# Antibody recognition of a HicB-like antitoxin

The target was a Bacteroidales protein containing a HicB-like antitoxin domain. Its site comprised beta strands, a neighboring helix and the C-terminal tail. All structures and binding outcomes here were computed predictions, and none was measured experimentally.

Target sequence: MGTISIIIERADDGTYGAYAENVPGIYGMGRTAAEVKQSIRDAIDTVKESLDTPPPAVLLGDYELAFHYATAEIYS

Starting antibody Fv, numbered sequentially along each chain: VH: EVQLVQSGAEVKKPGASVKVSCKASGYSFTNFDYHWVRQAPGQGLEWIGGIDLVVRRTIYRRKFQGRVTMTADTSTSTVYMELSSLRSEDTAVYYCARDNELSLLYWGQGTLVTVSS VL: DVQVTQSPSSLSASVGDRVTITCRSSQSIDGSSSYIETSWYLHKPGKAPQLLIYEISRRLSGVPDRFSGSGSGTDFTLTISSLQPEDFATYYCMQEELGRYTFGQGTKVEIK

Structure prediction before any mutation:
Amino acid sequence: MGTISIIIERADDGTYGAYAENVPGIYGMGRTAAEVKQSIRDAIDTVKESLDTPPPAVLLGDYELAFHYATAEIYS
Amino acid sequence: EVQLVQSGAEVKKPGASVKVSCKASGYSFTNFDYHWVRQAPGQGLEWIGGIDLVVRRTIYRRKFQGRVTMTADTSTSTVYMELSSLRSEDTAVYYCARDNELSLLYWGQGTLVTVSS
Amino acid sequence: DVQVTQSPSSLSASVGDRVTITCRSSQSIDGSSSYIETSWYLHKPGKAPQLLIYEISRRLSGVPDRFSGSGSGTDFTLTISSLQPEDFATYYCMQEELGRYTFGQGTKVEIK
């Protein structure tokens, strides 16, 4: 089973951005942590369903997502 | 498949320290964060803190700040929790758990730590 | 730190009963209080906790559909539509905010 590691970062304006650390081209954003996680799921679905480019190999089999928060101010 | 196996029960005196291990198998160890949760007799579950191996950060519940240290050894796929200055109210079953998209899905079997005079 | 109040602390019920457990948060780190990620766990003596519901209402694969979660803002609910013999256990809500977790104090569901 593969793993997709997602890094979630909080911007200075309080919004959230995210990217897959080990899968290129997967990005997400949102106003809350829940929204950015859903944005990531939607981006993955889009990449898997693309007719123009084959999805990265990790997306072809079974995988799990793992979310990681990268802001020091929240983790002190 | 996915397994978290914890070290055995411990008996400690007040003022001592305890270090509990949690060995992971069946997946890529370094892609996840790991959390420690305890349950004292007659009490509910209490989150202690976590360690994230991807962003290399520890987070401790404020109550435990200064008494708890969480570390990892990637060569043995093991996370550790050390709790110092033990008191009788630290008597509990201590669990490790792995986070992913689905919250805390995978849990260790628990480690009983008994603090007695 | 988010403070979490779970109610009731215990309840007695019969097989087939509908059971409702509530979980209330004190605050959100966003300051807006719009979204608290809530999970629900089942815990039986001698076993590790078992995840039932994550992200408020998402049922873990393999969890029976008699379990449902709902809620918004600071108020969240676990419902068991028709209690079964294997459902007598202690239930915990857990709220996650930016990698910090807080459990409710638990609800013990006992056979009447």

## The heavy-chain loops and the target's strands

The first round assessed heavy-chain Asp52 to Leu, and the binder was predicted to underperform the starting design, which remained the current lead. This CDR-H2 aspartate had rested against target His68 and hydrogen-bonded to it. Leucine's side chain cannot make that bond, although the variant gave no reliable pose to inspect.

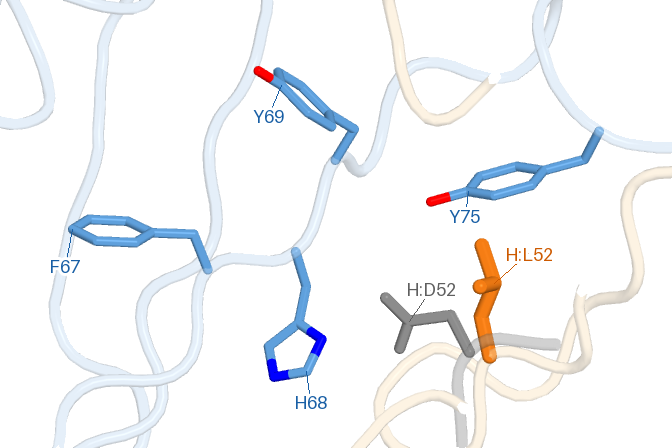
Heavy-chain Asp52 to Leu, with the old side chain gray, the new one orange, and target Phe67, His68, Tyr69 and Tyr75 blue. Throughout, dashed lines are the polar contacts of just the one model drawn; the text follows the consensus of the predictions, so the two can differ.

When heavy-chain Asn31 to Ser, Phe32 to Tyr and Leu102 to Phe were modeled together, the predicted complex was stabilized, and the variant became the current lead. In CDR-H1, Ser31 preserved a backbone hydrogen bond to target His68, while Tyr32 added hydrogen bonds to target Thr3 and Glu64. Phe102 in CDR-H3, like the leucine, made no persistent contact. Light-chain Asp30 gained a salt bridge to target Arg10. No single substitution could be credited.

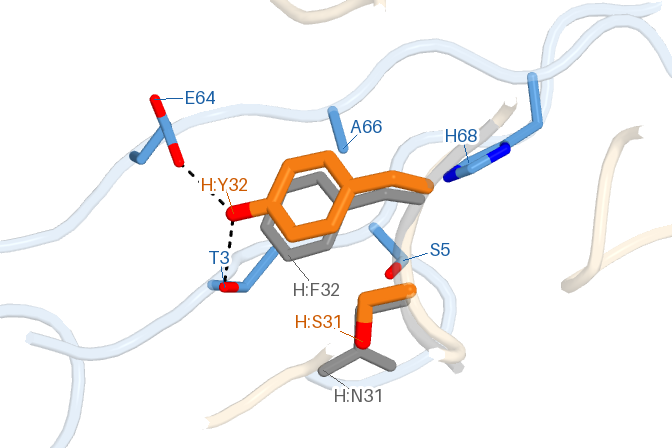
Heavy-chain Phe32 to Tyr and Asn31 to Ser beside target Thr3, Glu64 and His68.

With heavy-chain Ile59 to Tyr and Asn100 to Ile, the binder was expected to bind less readily, and both were dropped. Position 59 only grazed the target with either residue. Ile100 replaced a hydrogen bond to target Glu64 with nonpolar contact, plausibly a poor match for a carboxylate. The pose also shifted, loosening CDR-H1 packing.

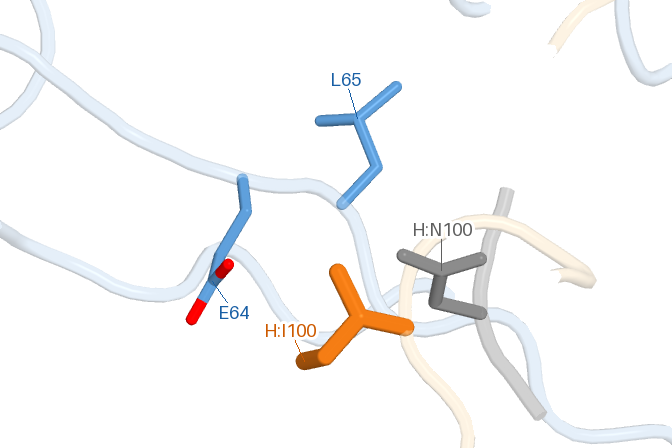
Heavy-chain Asn100 to Ile beside target Glu64 and Leu65.

## The rim and the target's termini

Heavy-chain Tyr27 to Ser was predicted to perform like the current lead and was not retained. The CDR-H1 tyrosine had no persistent contact and serine merely brushed target Met1, suggesting that little depended on the ring.

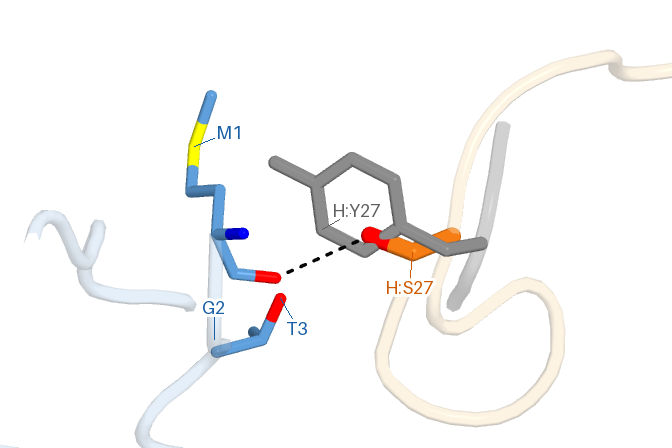
Heavy-chain Tyr27 to Ser near target Met1, Gly2 and Thr3.

When light-chain Arg100 to Tyr was modeled, predicted stability was essentially unaffected, and the lead stood. The CDR-L3 arginine had formed a salt bridge with target Glu73 and a hydrogen bond with target Tyr75, whereas tyrosine found no lasting partner. Those tail contacts appeared dispensable.

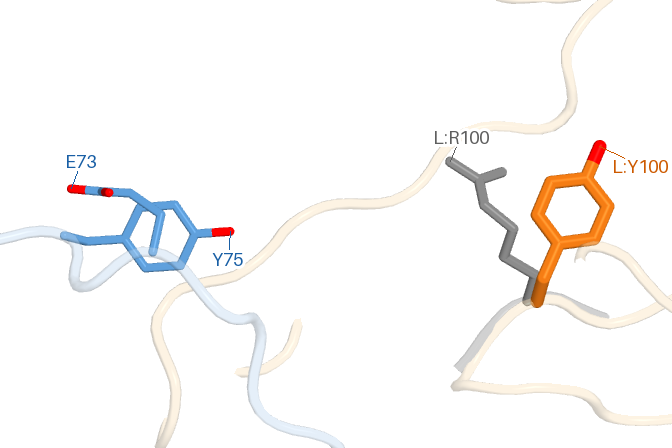
Light-chain Arg100 to Tyr near target Glu73 and Tyr75.

A variant combining heavy-chain Ser31 to Asn and Tyr32 to Phe with light-chain Asp30 to Thr was expected to bind much as before and was set aside. Phe32 kept the ring contacts but lost the hydrogen bonds to target Thr3 and Glu64. Thr30 touched target Arg10 without a salt bridge. Undoing both CDR-H1 substitutions so cheaply hinted that heavy-chain Phe102 had mattered earlier, though new contacts between light-chain Tyr35 and target Gly14 may have compensated.

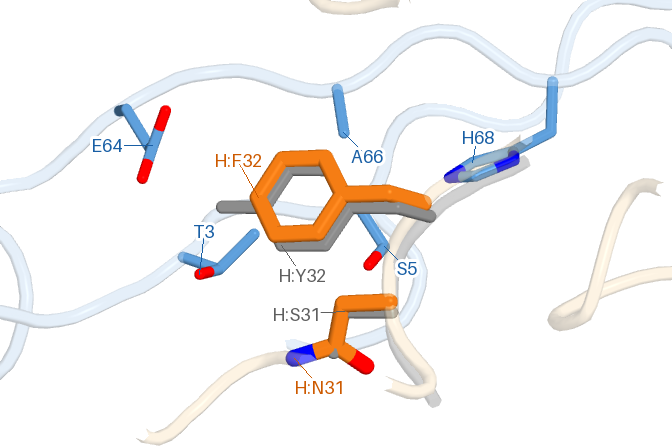
Heavy-chain Tyr32 to Phe and Ser31 to Asn beside target Thr3, Glu64 and His68.

## Around target His68 and Tyr69

The next round assessed heavy-chain Asp52 to Asn with light-chain Gly99 to Trp; the binder was predicted to underperform the current lead and was discarded. Asn52 bonded to the backbone of target Tyr69, leaving target His68 to heavy-chain Asp33. The bulky Trp99 lay against target Tyr69 and Thr71, and heavy-chain Arg57 lost its bond to that tyrosine's backbone. Either lost charge or crowding could have been responsible.

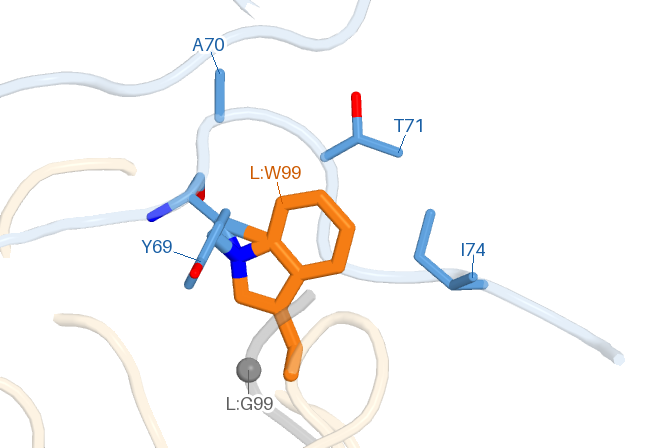
Light-chain Gly99 to Trp beside target Tyr69, Thr71 and Ile74.

Modeling heavy-chain Asp52 to Lys and Ile59 to Leu with light-chain Ser32 to Asp destabilized the predicted complex, so none was kept. Leu59 met target Tyr75, and light-chain position 32 lost a glancing contact with target Arg10. Lys52, longer and oppositely charged, gave up the bond to target His68. Every variant lacking heavy-chain Asp52 had fared worse, suggesting that a short carboxylate suited this histidine.

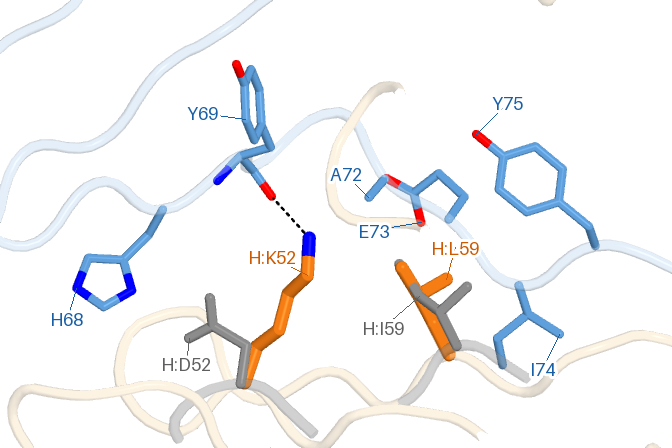
Heavy-chain Asp52 to Lys and Ile59 to Leu near target His68, Tyr69 and Tyr75.

Given heavy-chain Tyr27 to Phe and Arg57 to Trp, the binder was expected to bind about as readily as the lead, which stayed. Position 27 remained out of contact. Trp57 traded hydrogen bonds to the backbone of target Tyr69 and Thr71 for hydrophobic contact with target Ile74. New packing by heavy-chain Phe102 may have helped offset the loss.

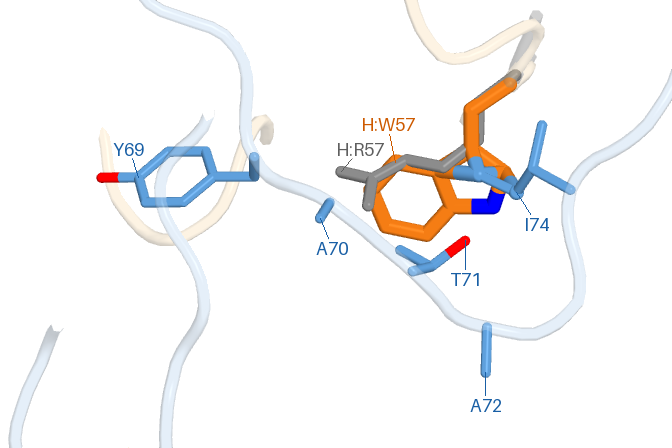
Heavy-chain Arg57 to Trp beside target Tyr69, Thr71 and Ile74.

## The helix and the adjoining strands

Heavy-chain Tyr27 to Phe with light-chain Glu55 to Tyr performed like the current lead in the predictions, and neither was adopted. Phe27 again found no partner. In CDR-L2, Tyr55 exchanged a salt bridge to target Arg41 for packing against it and a hydrogen bond to target Gln38. The pose shifted, with CDR-H1 losses apparently balanced by gains elsewhere.

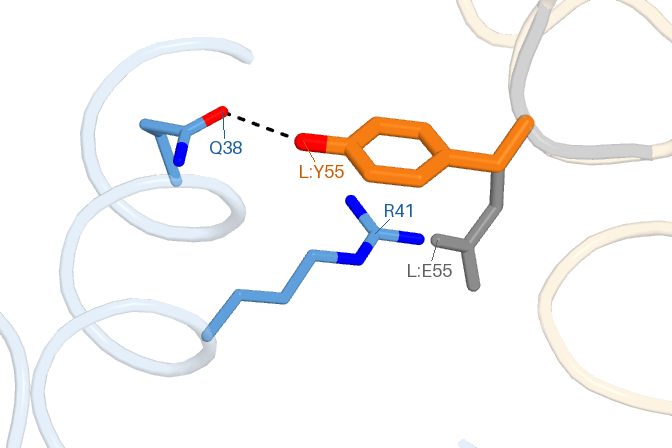
Light-chain Glu55 to Tyr beside target Gln38 and Arg41, with the old binder superimposed on the new pose.

When heavy-chain Val54 to Leu was modeled alone, the predicted complex was stabilized, giving a new current lead. Both CDR-H2 residues lay against target His68, which the longer leucine may have fitted better. CDR-H3 also rearranged: it lost hydrogen bonds to target Glu64 and Leu65, but its Glu101 backbone bonded to target Lys37, and its Phe102 reached target Ile8 and Lys37. The benefit may therefore have been partly indirect.

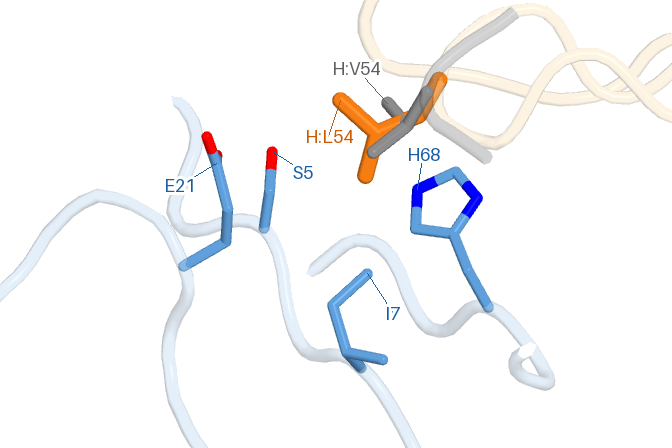
Heavy-chain Val54 to Leu among target Ser5, Ile7, Glu21 and His68.

With heavy-chain Asp33 to Ile and Ser103 to Thr, the binder was expected to bind more readily, and both entered the current lead. Position 33 only skimmed target Phe67 and His68 before and after, and position 103 made no persistent contact. Light-chain Arg58 gained a hydrogen bond to target Gln38, but direct contacts did not explain the improvement.

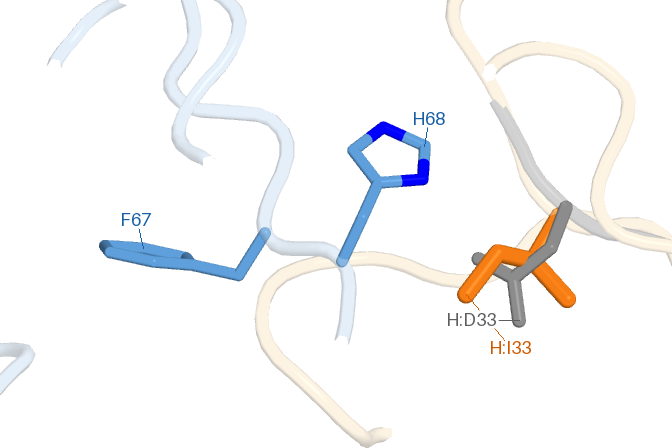
Heavy-chain Asp33 to Ile near target Phe67 and His68.

## CDR-H3 between helix and strand

Heavy-chain Ile33 to Val and Phe102 to Gly were assessed with light-chain Leu98 to Val; the binder was predicted to fall far below the current lead and was dropped. Val33 remained marginal, and light-chain position 98 switched from target Tyr16 to Tyr69. Phe102 had nestled among target Ile8, Lys37, Phe67 and Tyr69, whereas glycine scarcely reached target Phe67. Emptying this largely hydrophobic pocket was the likeliest cause, though it was not isolated.

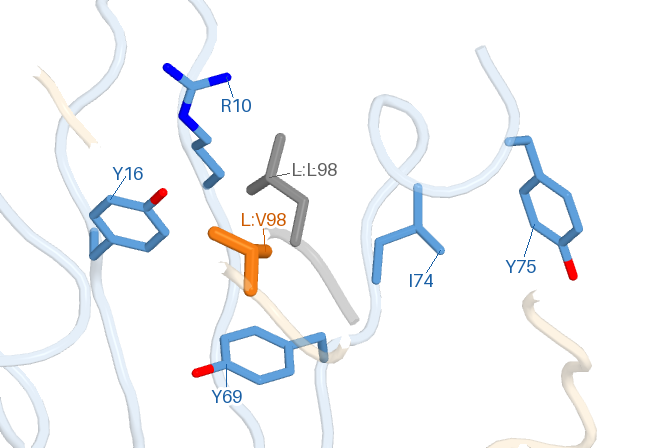
Light-chain Leu98 to Val near target Tyr16, Tyr69 and Ile74.

When heavy-chain Glu101 to Tyr was modeled with light-chain Asp30 to Ser and Glu37 to Tyr, the predicted complex was greatly destabilized, and the lead stood. These carboxylates had formed salt bridges with target Arg41, Arg10 and Lys37, respectively. Both tyrosines still touched the target, while serine did not. Light-chain Glu55 also lost its bridge to target Lys37. Aromatic contact apparently could not replace so much charge pairing.

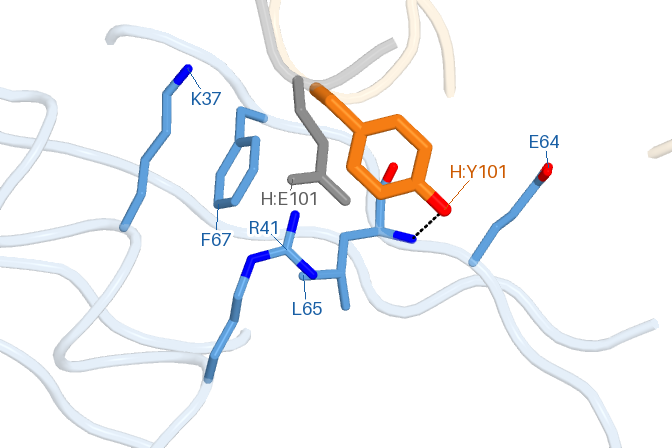
Heavy-chain Glu101 to Tyr among target Lys37, Arg41, Leu65 and Phe67.

After heavy-chain Ile33 to Asp and Phe102 to Leu, the binder was expected to bind far less readily, and neither reversion was kept. Asp33 still only skimmed the target. Leu102 retained target Lys37, Phe67 and Tyr69 but missed target Ile8, suggesting that the pocket needed the larger ring. Restoring a charge at position 33 may also have contributed.

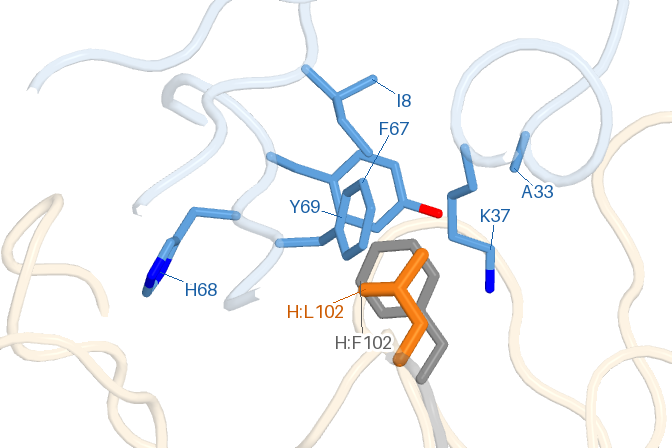
Heavy-chain Phe102 to Leu among target Ile8, Lys37, Phe67 and Tyr69.

Heavy-chain Ser31 to Asn with Glu101 to Gln was predicted to perform like the current lead, which was retained. Asn31 added contact with target Thr3 and a hydrogen bond to target Ser5. Gln101 kept its backbone bond to target Lys37 and turned the salt bridge with target Arg41 into a hydrogen bond. A neutral polar residue of similar shape thus seemed adequate, at least alongside Asn31.

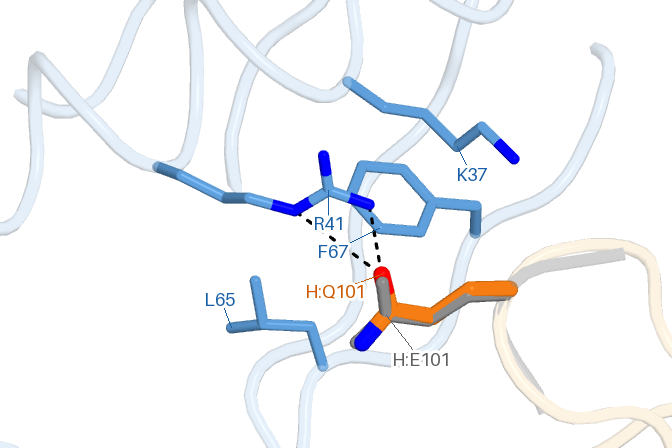
Heavy-chain Glu101 to Gln beside target Lys37, Arg41 and Phe67.

## The interface as a whole

The best design emerged from the twelfth round and was predicted to far outperform the start. It carried heavy-chain Asn31 to Ser, Phe32 to Tyr, Asp33 to Ile, Val54 to Leu, Leu102 to Phe and Ser103 to Thr, with the light chain unchanged.

Final sequence: VH: EVQLVQSGAEVKKPGASVKVSCKASGYSFTSYIYHWVRQAPGQGLEWIGGIDLLVRRTIYRRKFQGRVTMTADTSTSTVYMELSSLRSEDTAVYYCARDNEFTLLYWGQGTLVTVSS VL: DVQVTQSPSSLSASVGDRVTITCRSSQSIDGSSSYIETSWYLHKPGKAPQLLIYEISRRLSGVPDRFSGSGSGTDFTLTISSLQPEDFATYYCMQEELGRYTFGQGTKVEIK

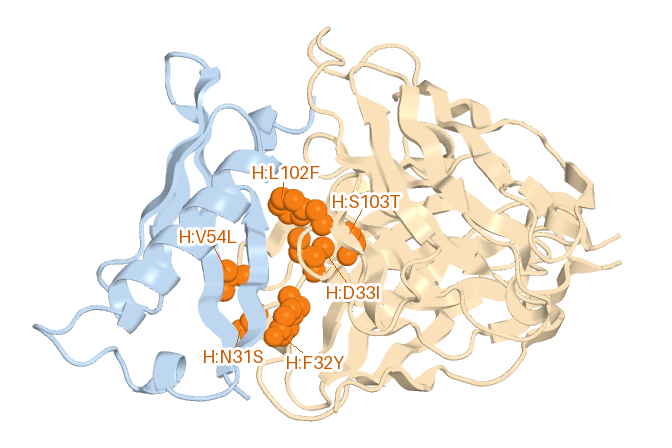
The final complex, with the target pale blue, the binder pale orange and the substituted side chains as orange spheres.

In the heavy chain, the predictions favored Asp52 as a short, acidic partner for target His68, with hydrophobic Leu54 beside it. They also favored designs with aromatic Phe102 between helix and strands and with Ile33 and Thr103, although these were never tested singly. The target's basic Lys37 and Arg41 were suited by acidic light-chain Glu37 and Glu55, together with glutamate or glutamine at heavy-chain position 101.

Heavy-chain positions 27, 31, 32 and 57 and light-chain positions 30, 55 and 100 tolerated some change. The predictions disfavored variants that replaced heavy-chain Asp52, shrank heavy-chain Phe102, combined heavy-chain Tyr59 with Ile100, or removed several salt bridges at once.